Student: The target is the archaeal vitamin B12 import ATP-binding protein BtuD.

Target sequence: MTLPKVLILDEPTIGLDTQTRRRLWDYIKKVNESGTTIFLTTHYMDEADLVSNWIDILDHGKIIASGVPAELKNALGRDMVYIETSNDAAATEALKSLESVREVKAASQGLVVTINVDGTHLLPQIMNMLKDKGIEISSINLKKPTLDDVFVHYTGRDIRNAGAEKLHRIMPKVVR

Starting minibinder: PPPIVVIVSPPPDPRARRVAMAYGIARARGPLSPADRRRLRRLARRHGFRGPTITDDRLELEEAPQ

Predicted starting complex, target first:
């Protein structure tokens, strides 16, 4: 059983369920650990993030971003805090007063706060400030950037829309 | 829609990277034509790989003998 020096795979997990995709990623990782260099294409960014050492993002045949996944995500500087409060209007004004807050947007439920620092250290400050102003927090969650966010940043398109466009071109009736 | 090339390996070999990019771009357009396969074989050999195995699902490279 001889493995090649380099193995290049095209969307090797497309059409598989989540559990089967994870098993295939585990196998790919083992093949790599045995000495085979692996390049692959995928639109499953969360799973690729777990196994990759380097990412090239292609758009229209050009590399538009390259790097170690963690570095690409950190370069966005876009930690997000999802907050549900007793008074979103007042919370918005209070949050905008913080130097570390880049943007506060309303969402379907609560607020989405984009920050330019490590949100882990900012969360206690946010909670204390809102409490001091008499604003109660019913939910607060920190979300760090993902590779999907990196893709959207550089292309202006959601990765799922990009994948759906490929399927529409190949099998338009199935994607509907 | 463009593919995202993911490298699951030590620092990328720039020769293999160029072949991988060309393969990914061709596959994004659909099944490989005979012309696509000839172009990819030439590209691989230009970068020092011998007679690559090419299918619609994968491409395998070996070092050419010195």
């Amino acid at each position: 059983m001889t493995l090649p020096k380099v193995l290049i795979l095209d969307e090797p997990t497309i059409g598989l369920d989540t559990q089967t995709r994870r098993r295939l990623w585990d196998y790919i990782k083992k093949v790599n650990e045995s000495g085979t260099t692996i390049f692959l294409t995928t639109h499953y960014m969360d799973e690729a993030d777990l196994v990759s050492n380097w990412i090239d993002i292609l758009d229209h045949g050009k590399i538009i971003a390259s790097g170690v996944p963690a570095e690409l995500k950190n370069a966005l500087g876009r930690d997000m805090v999802y907050i549900e409060t007793s008074n979103d209007a007042a919370a918005t004004e209070a949050l905008k007063s913080l130097e570390s807050v880049r943007e506060v947007k309303a969402a379907s439920q609560g607020l989405v706060v984009t920050i330019n620092v490590d949100g882990t250290h900012l969360l206690p400050q946010i909670m204390n400030m809102l409490k001091d102003k008499g604003i109660e927090i019913s939910s607060i969650n920190l979300k760090k950037p993902t590779l999907d966010d990196v893709f959207v940043h550089y292309t202006g398109r959601d990765i799922r829309n990009a994948g759906a466009e490929k399927l529409h071109r190949i099998m338009p009736k199935v994607v509907r | 829609p463009p593919p995202i090339v993911v490298i699951v390996s030590p620092p990328p070999d720039p020769r293999a990277r160029r072949v991988a990019m060309a393969y990914g771009i061709a596959r994004a357009r659909g099944p490989l034509s005979p012309a696509d396969r000839r172009r990819l074989r030439r590209l691989a050999r230009r970068h020092g790989f011998r007679g690559p195995t090419i299918t619609d699902d994968r491409l395998e490279l070996e070092e050419a003998p010195q």

Tutor: All structures and effects of edits discussed here are inferred from computer predictions, not measured.

Student: What happens when the first round changes binder proline 10 to leucine?

Tutor: Predicted binding is stronger, so this becomes the parent sequence. In its loop, proline only grazes target Asn53. Leucine rests against target Asn32 and Ile38 and hydrogen-bonds to both through its backbone. Unlike proline, it has a backbone NH to donate, which may explain the gain. Binder Phe49 also picks up target Val6.

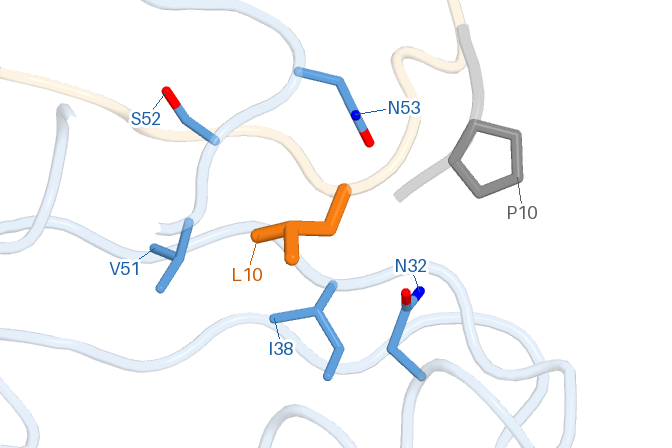
Proline 10 to leucine near target Asn32, Ile38 and Asn53, with the old side chain gray, the new one orange and target residues blue. These views use one predicted model apiece and draw its polar contacts as dashes; the text counts only contacts that most of the models share.

Student: What about leucine 59 to isoleucine, in the binder's third strand?

Tutor: Predicted binding is about the same, and the parent sequence keeps leucine. Either residue touches target Ile8 and pairs with its backbone, an interaction that seems indifferent to the altered branching. Elsewhere, binder Val19 gains contact with target Ile8, while binder Arg58 loses target Leu7.

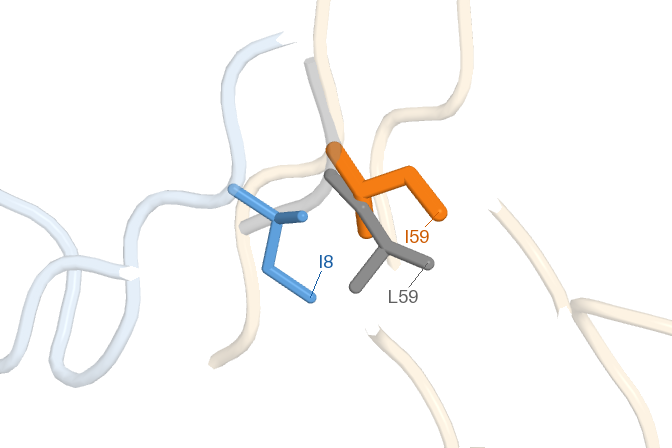
Leucine 59 to isoleucine beside target Ile8.

Student: And alanine 20 to isoleucine, in the first helix?

Tutor: That is predicted to weaken binding greatly, so alanine stays. Its methyl group sits against target Ile8 and Phe39, whereas the isoleucine variant cannot be placed reliably. Although the patch is hydrophobic, the helix probably lies too close to admit a bulkier group.

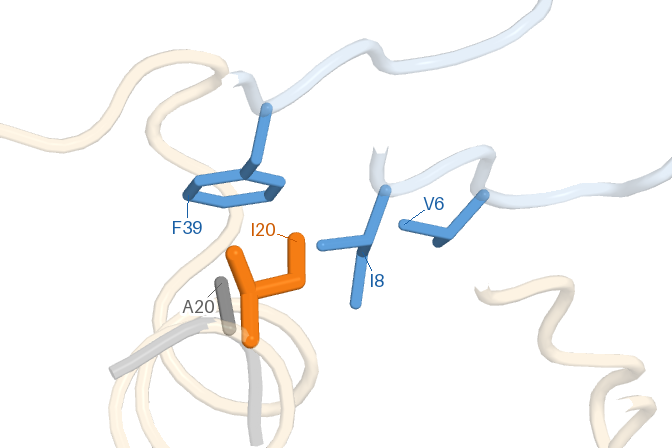
Alanine 20 to isoleucine, overlaid on the parent pose by target Val6, Ile8 and Phe39.

Student: This round combines valine 6 to alanine, isoleucine 25 to threonine and arginine 58 to lysine. How does it fare?

Tutor: Predicted binding is far weaker, and none is kept. In the parent sequence, the first strand's Val6 touches target Met45 and Phe151, the helix's Ile25 meets target Leu58 and Gly61, and the third strand's Arg58 lies along target Leu7 and Leu9. The variant has no dependable pose. Lost hydrophobic contact is plausible, but no single edit can be blamed.

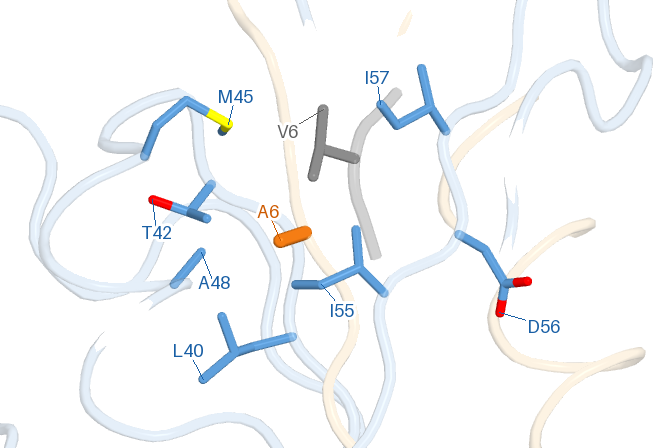
Valine 6 to alanine, overlaid on the parent pose near target Thr42 and Met45.

Student: What does alanine 16 to glutamate do?

Tutor: It is predicted to weaken binding sharply and is dropped. This helix alanine nestles against target Val6 and Phe39. With glutamate, the binder sits differently, and the new residue meets target His60 and Gly61, hydrogen-bonding to the latter's backbone. The original hydrophobic spot likely cannot accommodate a larger, charged side chain.

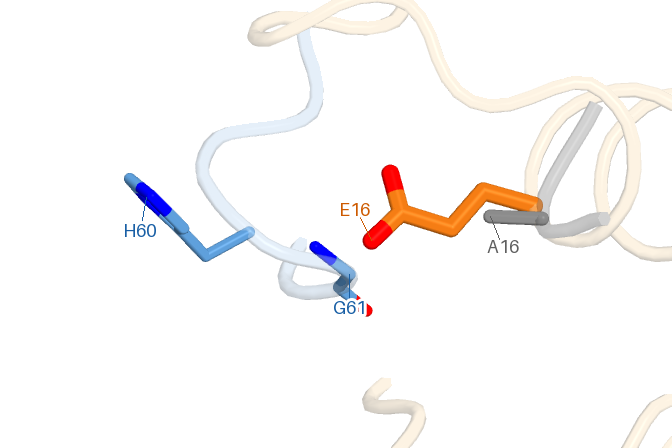
Alanine 16 to glutamate in the new pose, beside target His60 and Gly61.

Student: How about proline 1 to arginine, valine 8 to isoleucine and glutamate 62 to glutamine?

Tutor: Predicted binding hardly changes, so the parent sequence stands. Binder Ile8 keeps valine's contacts with target Leu40, Ser52 and Ile55 and adds Trp25 and Ala48. Binder Arg1 brings a like charge near target Arg157, where proline had no steady partner, and binder residue 62 touches target Pro4 either way. The effects may cancel, or each may be small.

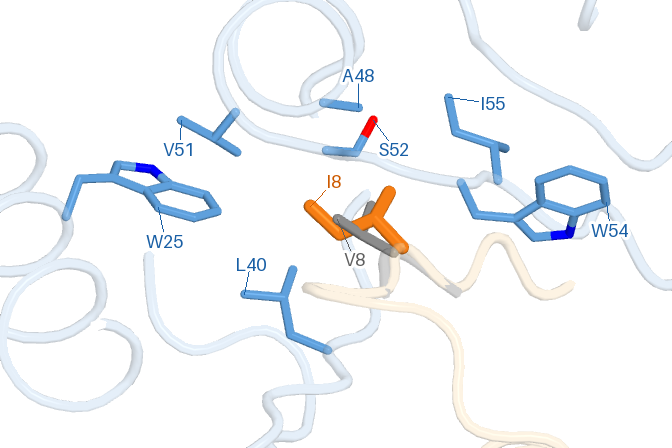
Valine 8 to isoleucine among target Trp25, Leu40, Ala48 and Ile55.

Student: And glutamate 62 to alanine, alone?

Tutor: Predicted binding is essentially unchanged, and glutamate stays. It leans on target Pro4 from a loop, while alanine just brushes target Lys5. Together with the glutamine variant, this suggests that the charge here matters little.

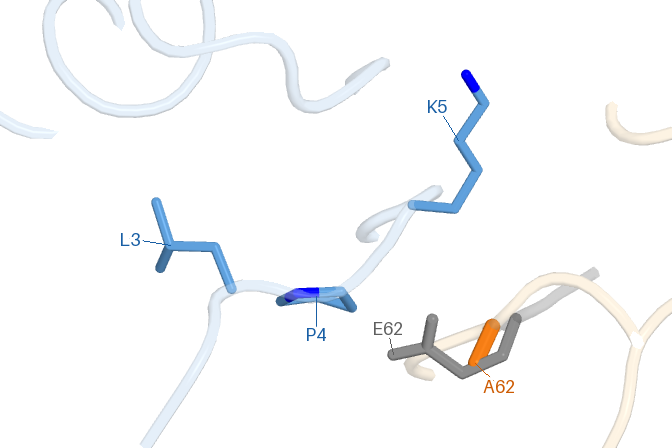
Glutamate 62 to alanine near target Pro4 and Lys5.

Student: What comes of proline 2 to alanine, isoleucine 4 to valine and arginine 17 to leucine?

Tutor: Predicted binding is much weaker, and the set is discarded. The binder docks differently: its residue 2 moves from target His60 to Asn32 and Gly35, and its residue 4 leaves the patch around target Phe151 for one around Ile38 and Val51. Binder Leu17 meets target Glu11 and Thr41, without arginine's salt bridge to target Asp56 or hydrogen bond to Ser66. That loss could matter, but this round does not isolate it.

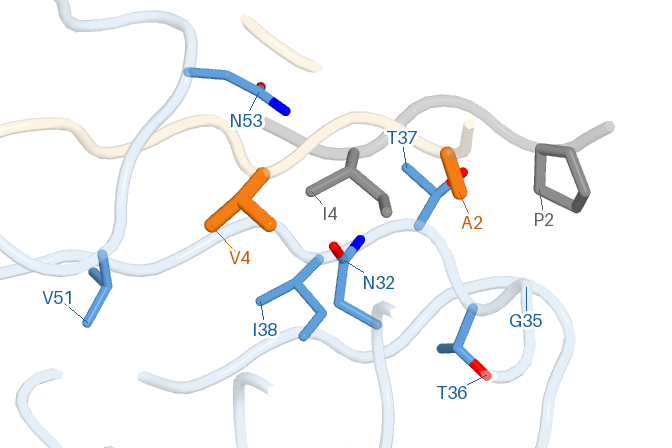
Isoleucine 4 to valine and proline 2 to alanine in the new pose, near target Asn32, Gly35, Ile38 and Val51.

Student: Suppose the edits are leucine 10 to methionine, alanine 16 to aspartate and arginine 27 to alanine?

Tutor: Together they are predicted to weaken binding severely and are not retained. No reliable pose emerges. They alter the loop residue touching target Asn32 and Ile38, put a charge where alanine meets target Val6 and Phe39, and remove the helix's salt bridge to target Asp10. Aspartate may repeat glutamate's problem at position 16, though any of them could contribute.

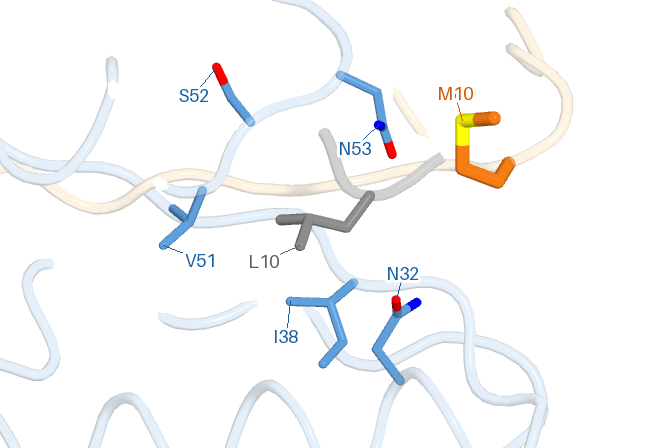
Leucine 10 to methionine, overlaid on the parent pose by target Asn32 and Ile38.

Student: What about valine 6 to alanine, valine 8 to alanine and serine 9 to proline?

Tutor: This combination is predicted to strengthen binding and becomes the parent sequence. The binder's first strand slides along the target by three residues. Its Pro3 takes over from its Val6, bonding to the backbone of target Thr42 and touching Met45 and Phe151. Binder Val5 replaces Val8 opposite target Leu40.

Binder Ala6 inherits Ser9's contact with target Phe39 and backbone bonds to Asn53 and Trp54. Binder Ala8 hydrogen-bonds through its backbone to target Asn53, binder Pro9 skims target Thr37, and binder Phe49 loses target Val6. The new alignment probably fits better, but the credit belongs to the edits as a group.

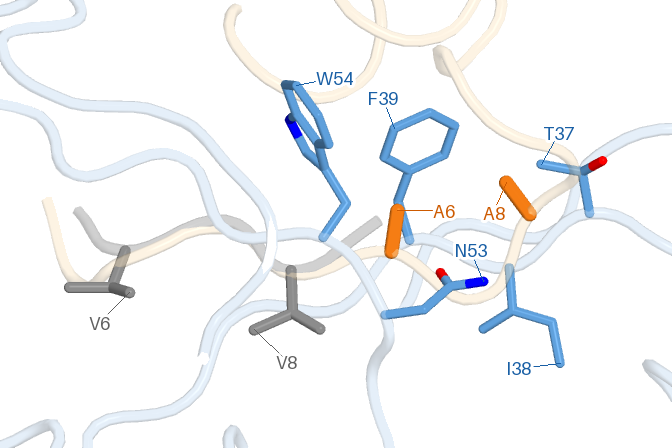
Valine 6 to alanine and valine 8 to alanine in the new pose, near target Phe39, Asn53 and Trp54.

Student: How do proline 12 to methionine, alanine 16 to phenylalanine and glutamate 63 to glutamine fare?

Tutor: Predicted binding is far weaker, so the parent sequence is unchanged. Beforehand, binder Pro12 touches target Phe39 and Trp54, binder Ala16 touches target Val6 and Phe39, and binder Glu63 touches target Lys5. Afterward, the placement is uncertain. Every larger residue tried at 16, charged or hydrophobic, accompanies a large loss, suggesting limited room, although only glutamate is tested alone.

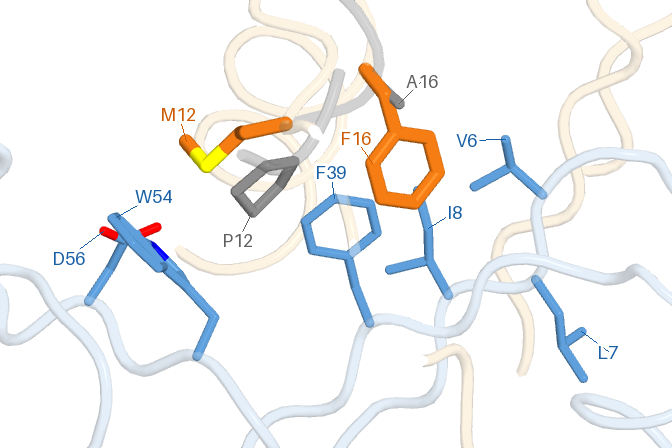
Proline 12 to methionine and alanine 16 to phenylalanine, overlaid on the parent pose by target Val6, Phe39 and Trp54.

Student: And valine 5 to histidine, leucine 10 to proline and tyrosine 23 to tryptophan?

Tutor: These are predicted to weaken binding greatly, and none carries forward. Binder Val5 sits among target Leu40, Ala48, Ser52 and Ile55, binder Leu10 now meets target Asn53 and Trp54, and binder Tyr23 covers target Ile8 and Asp10. The variant has no trustworthy pose. Histidine may be too polar, proline too restrictive or tryptophan too large, but their effects cannot be separated.

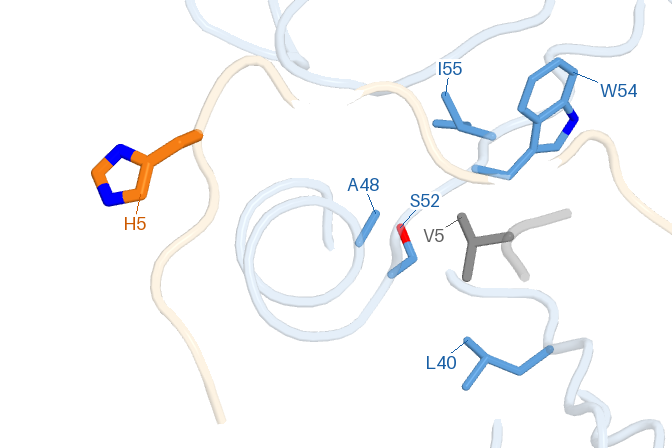
Valine 5 to histidine, overlaid on the parent pose among target Leu40, Ala48, Ser52 and Ile55.

Student: What follows from leucine 61 to phenylalanine, in the third strand?

Tutor: Predicted binding is weaker, and leucine stays. Both residues pair with the backbone of target Lys5 and Val6 and rest against target Val6 and Ile8, so the contacts do not explain the difference.

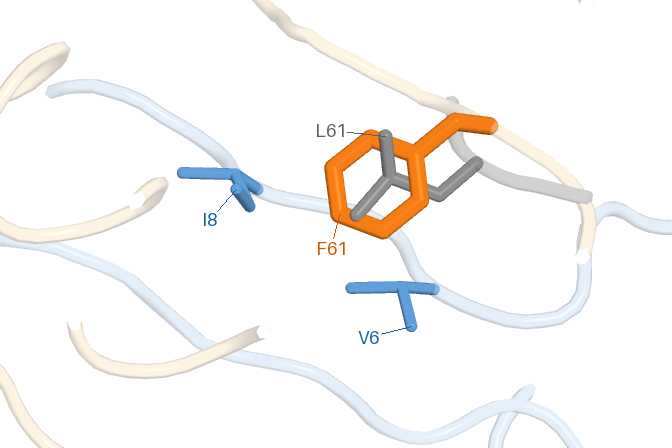
Leucine 61 to phenylalanine beside target Val6 and Ile8.

Student: What about valine 19 to glutamate, in the helix?

Tutor: Much weaker binding is predicted, so the edit is dropped. Valine touches target Ile8, while the glutamate variant finds no convincing placement. Pressing a carboxylate against that hydrophobic side chain would probably cost it water without supplying a partner.

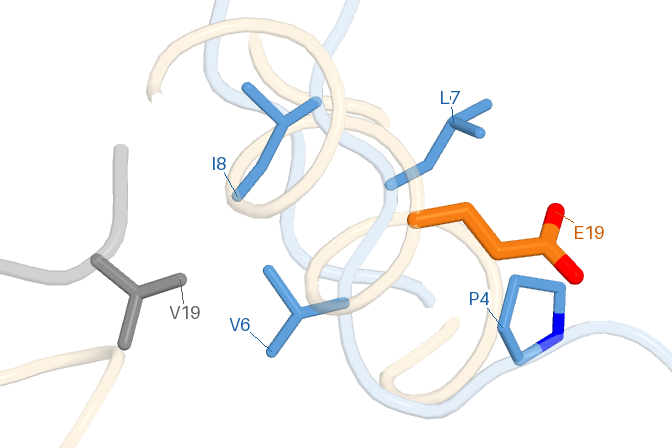
Valine 19 to glutamate, overlaid on the parent pose near target Val6 and Ile8.

Student: And alanine 6 to tyrosine, in the first strand?

Tutor: Predicted binding is far weaker, and alanine remains. Tyrosine still touches target Phe39 but loses alanine's backbone bonds to target Asn53 and Trp54. Binder Pro3 also loses target Ile55. The large ring may pry the strand away from its partner.

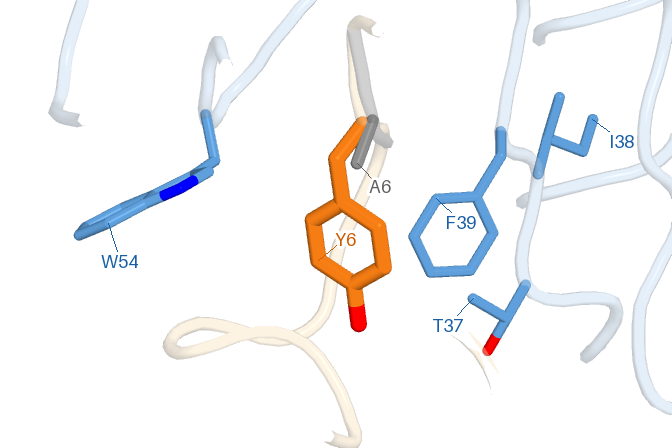
Alanine 6 to tyrosine beside target Phe39 and Trp54.

Student: Which design is best overall?

Tutor: It combines proline 10 to leucine with valine 6 to alanine, valine 8 to alanine and serine 9 to proline. Its predicted binding is far stronger than the starting design's, and its interface is modelled with confidence.

Final sequence: PPPIVAIAPLPPDPRARRVAMAYGIARARGPLSPADRRRLRRLARRHGFRGPTITDDRLELEEAPQ

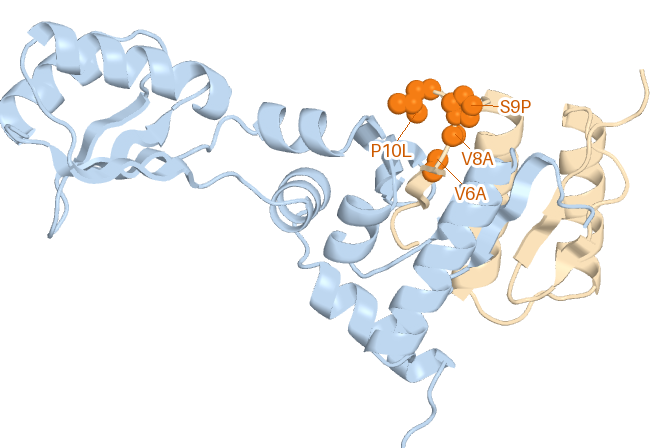
The final complex, with the target pale blue, the binder pale orange and side chains that differ from the start as orange spheres.

Student: So what does this target want from a binder?

Tutor: The predictions favor backbone pairing supported by compact hydrophobic side chains. Binder residues 3 to 7 pair with the target stretches from Ile38 to Thr42 and Asn53 to Asp56, with valine at 5 in a largely hydrophobic pocket and a small alanine at 6. Binder residues 57, 59 and 61 pair along target Lys5 to Asp10. Leucine or isoleucine serves at 59, leucine is preferred over phenylalanine at 61, and 62 is tolerant.

On the binder's helix, they favor alanines at 16 and 20 and a nonpolar residue at 19, over the patch formed by target Val6, Ile8 and Phe39. Binder Arg17 and Arg27 form salt bridges with target Asp56 and Asp10 and seem worth keeping, though neither is edited alone. The predictions argue most clearly against bulk at binder positions 6 and 20, negative charge at 19, and a larger, acidic residue at 16.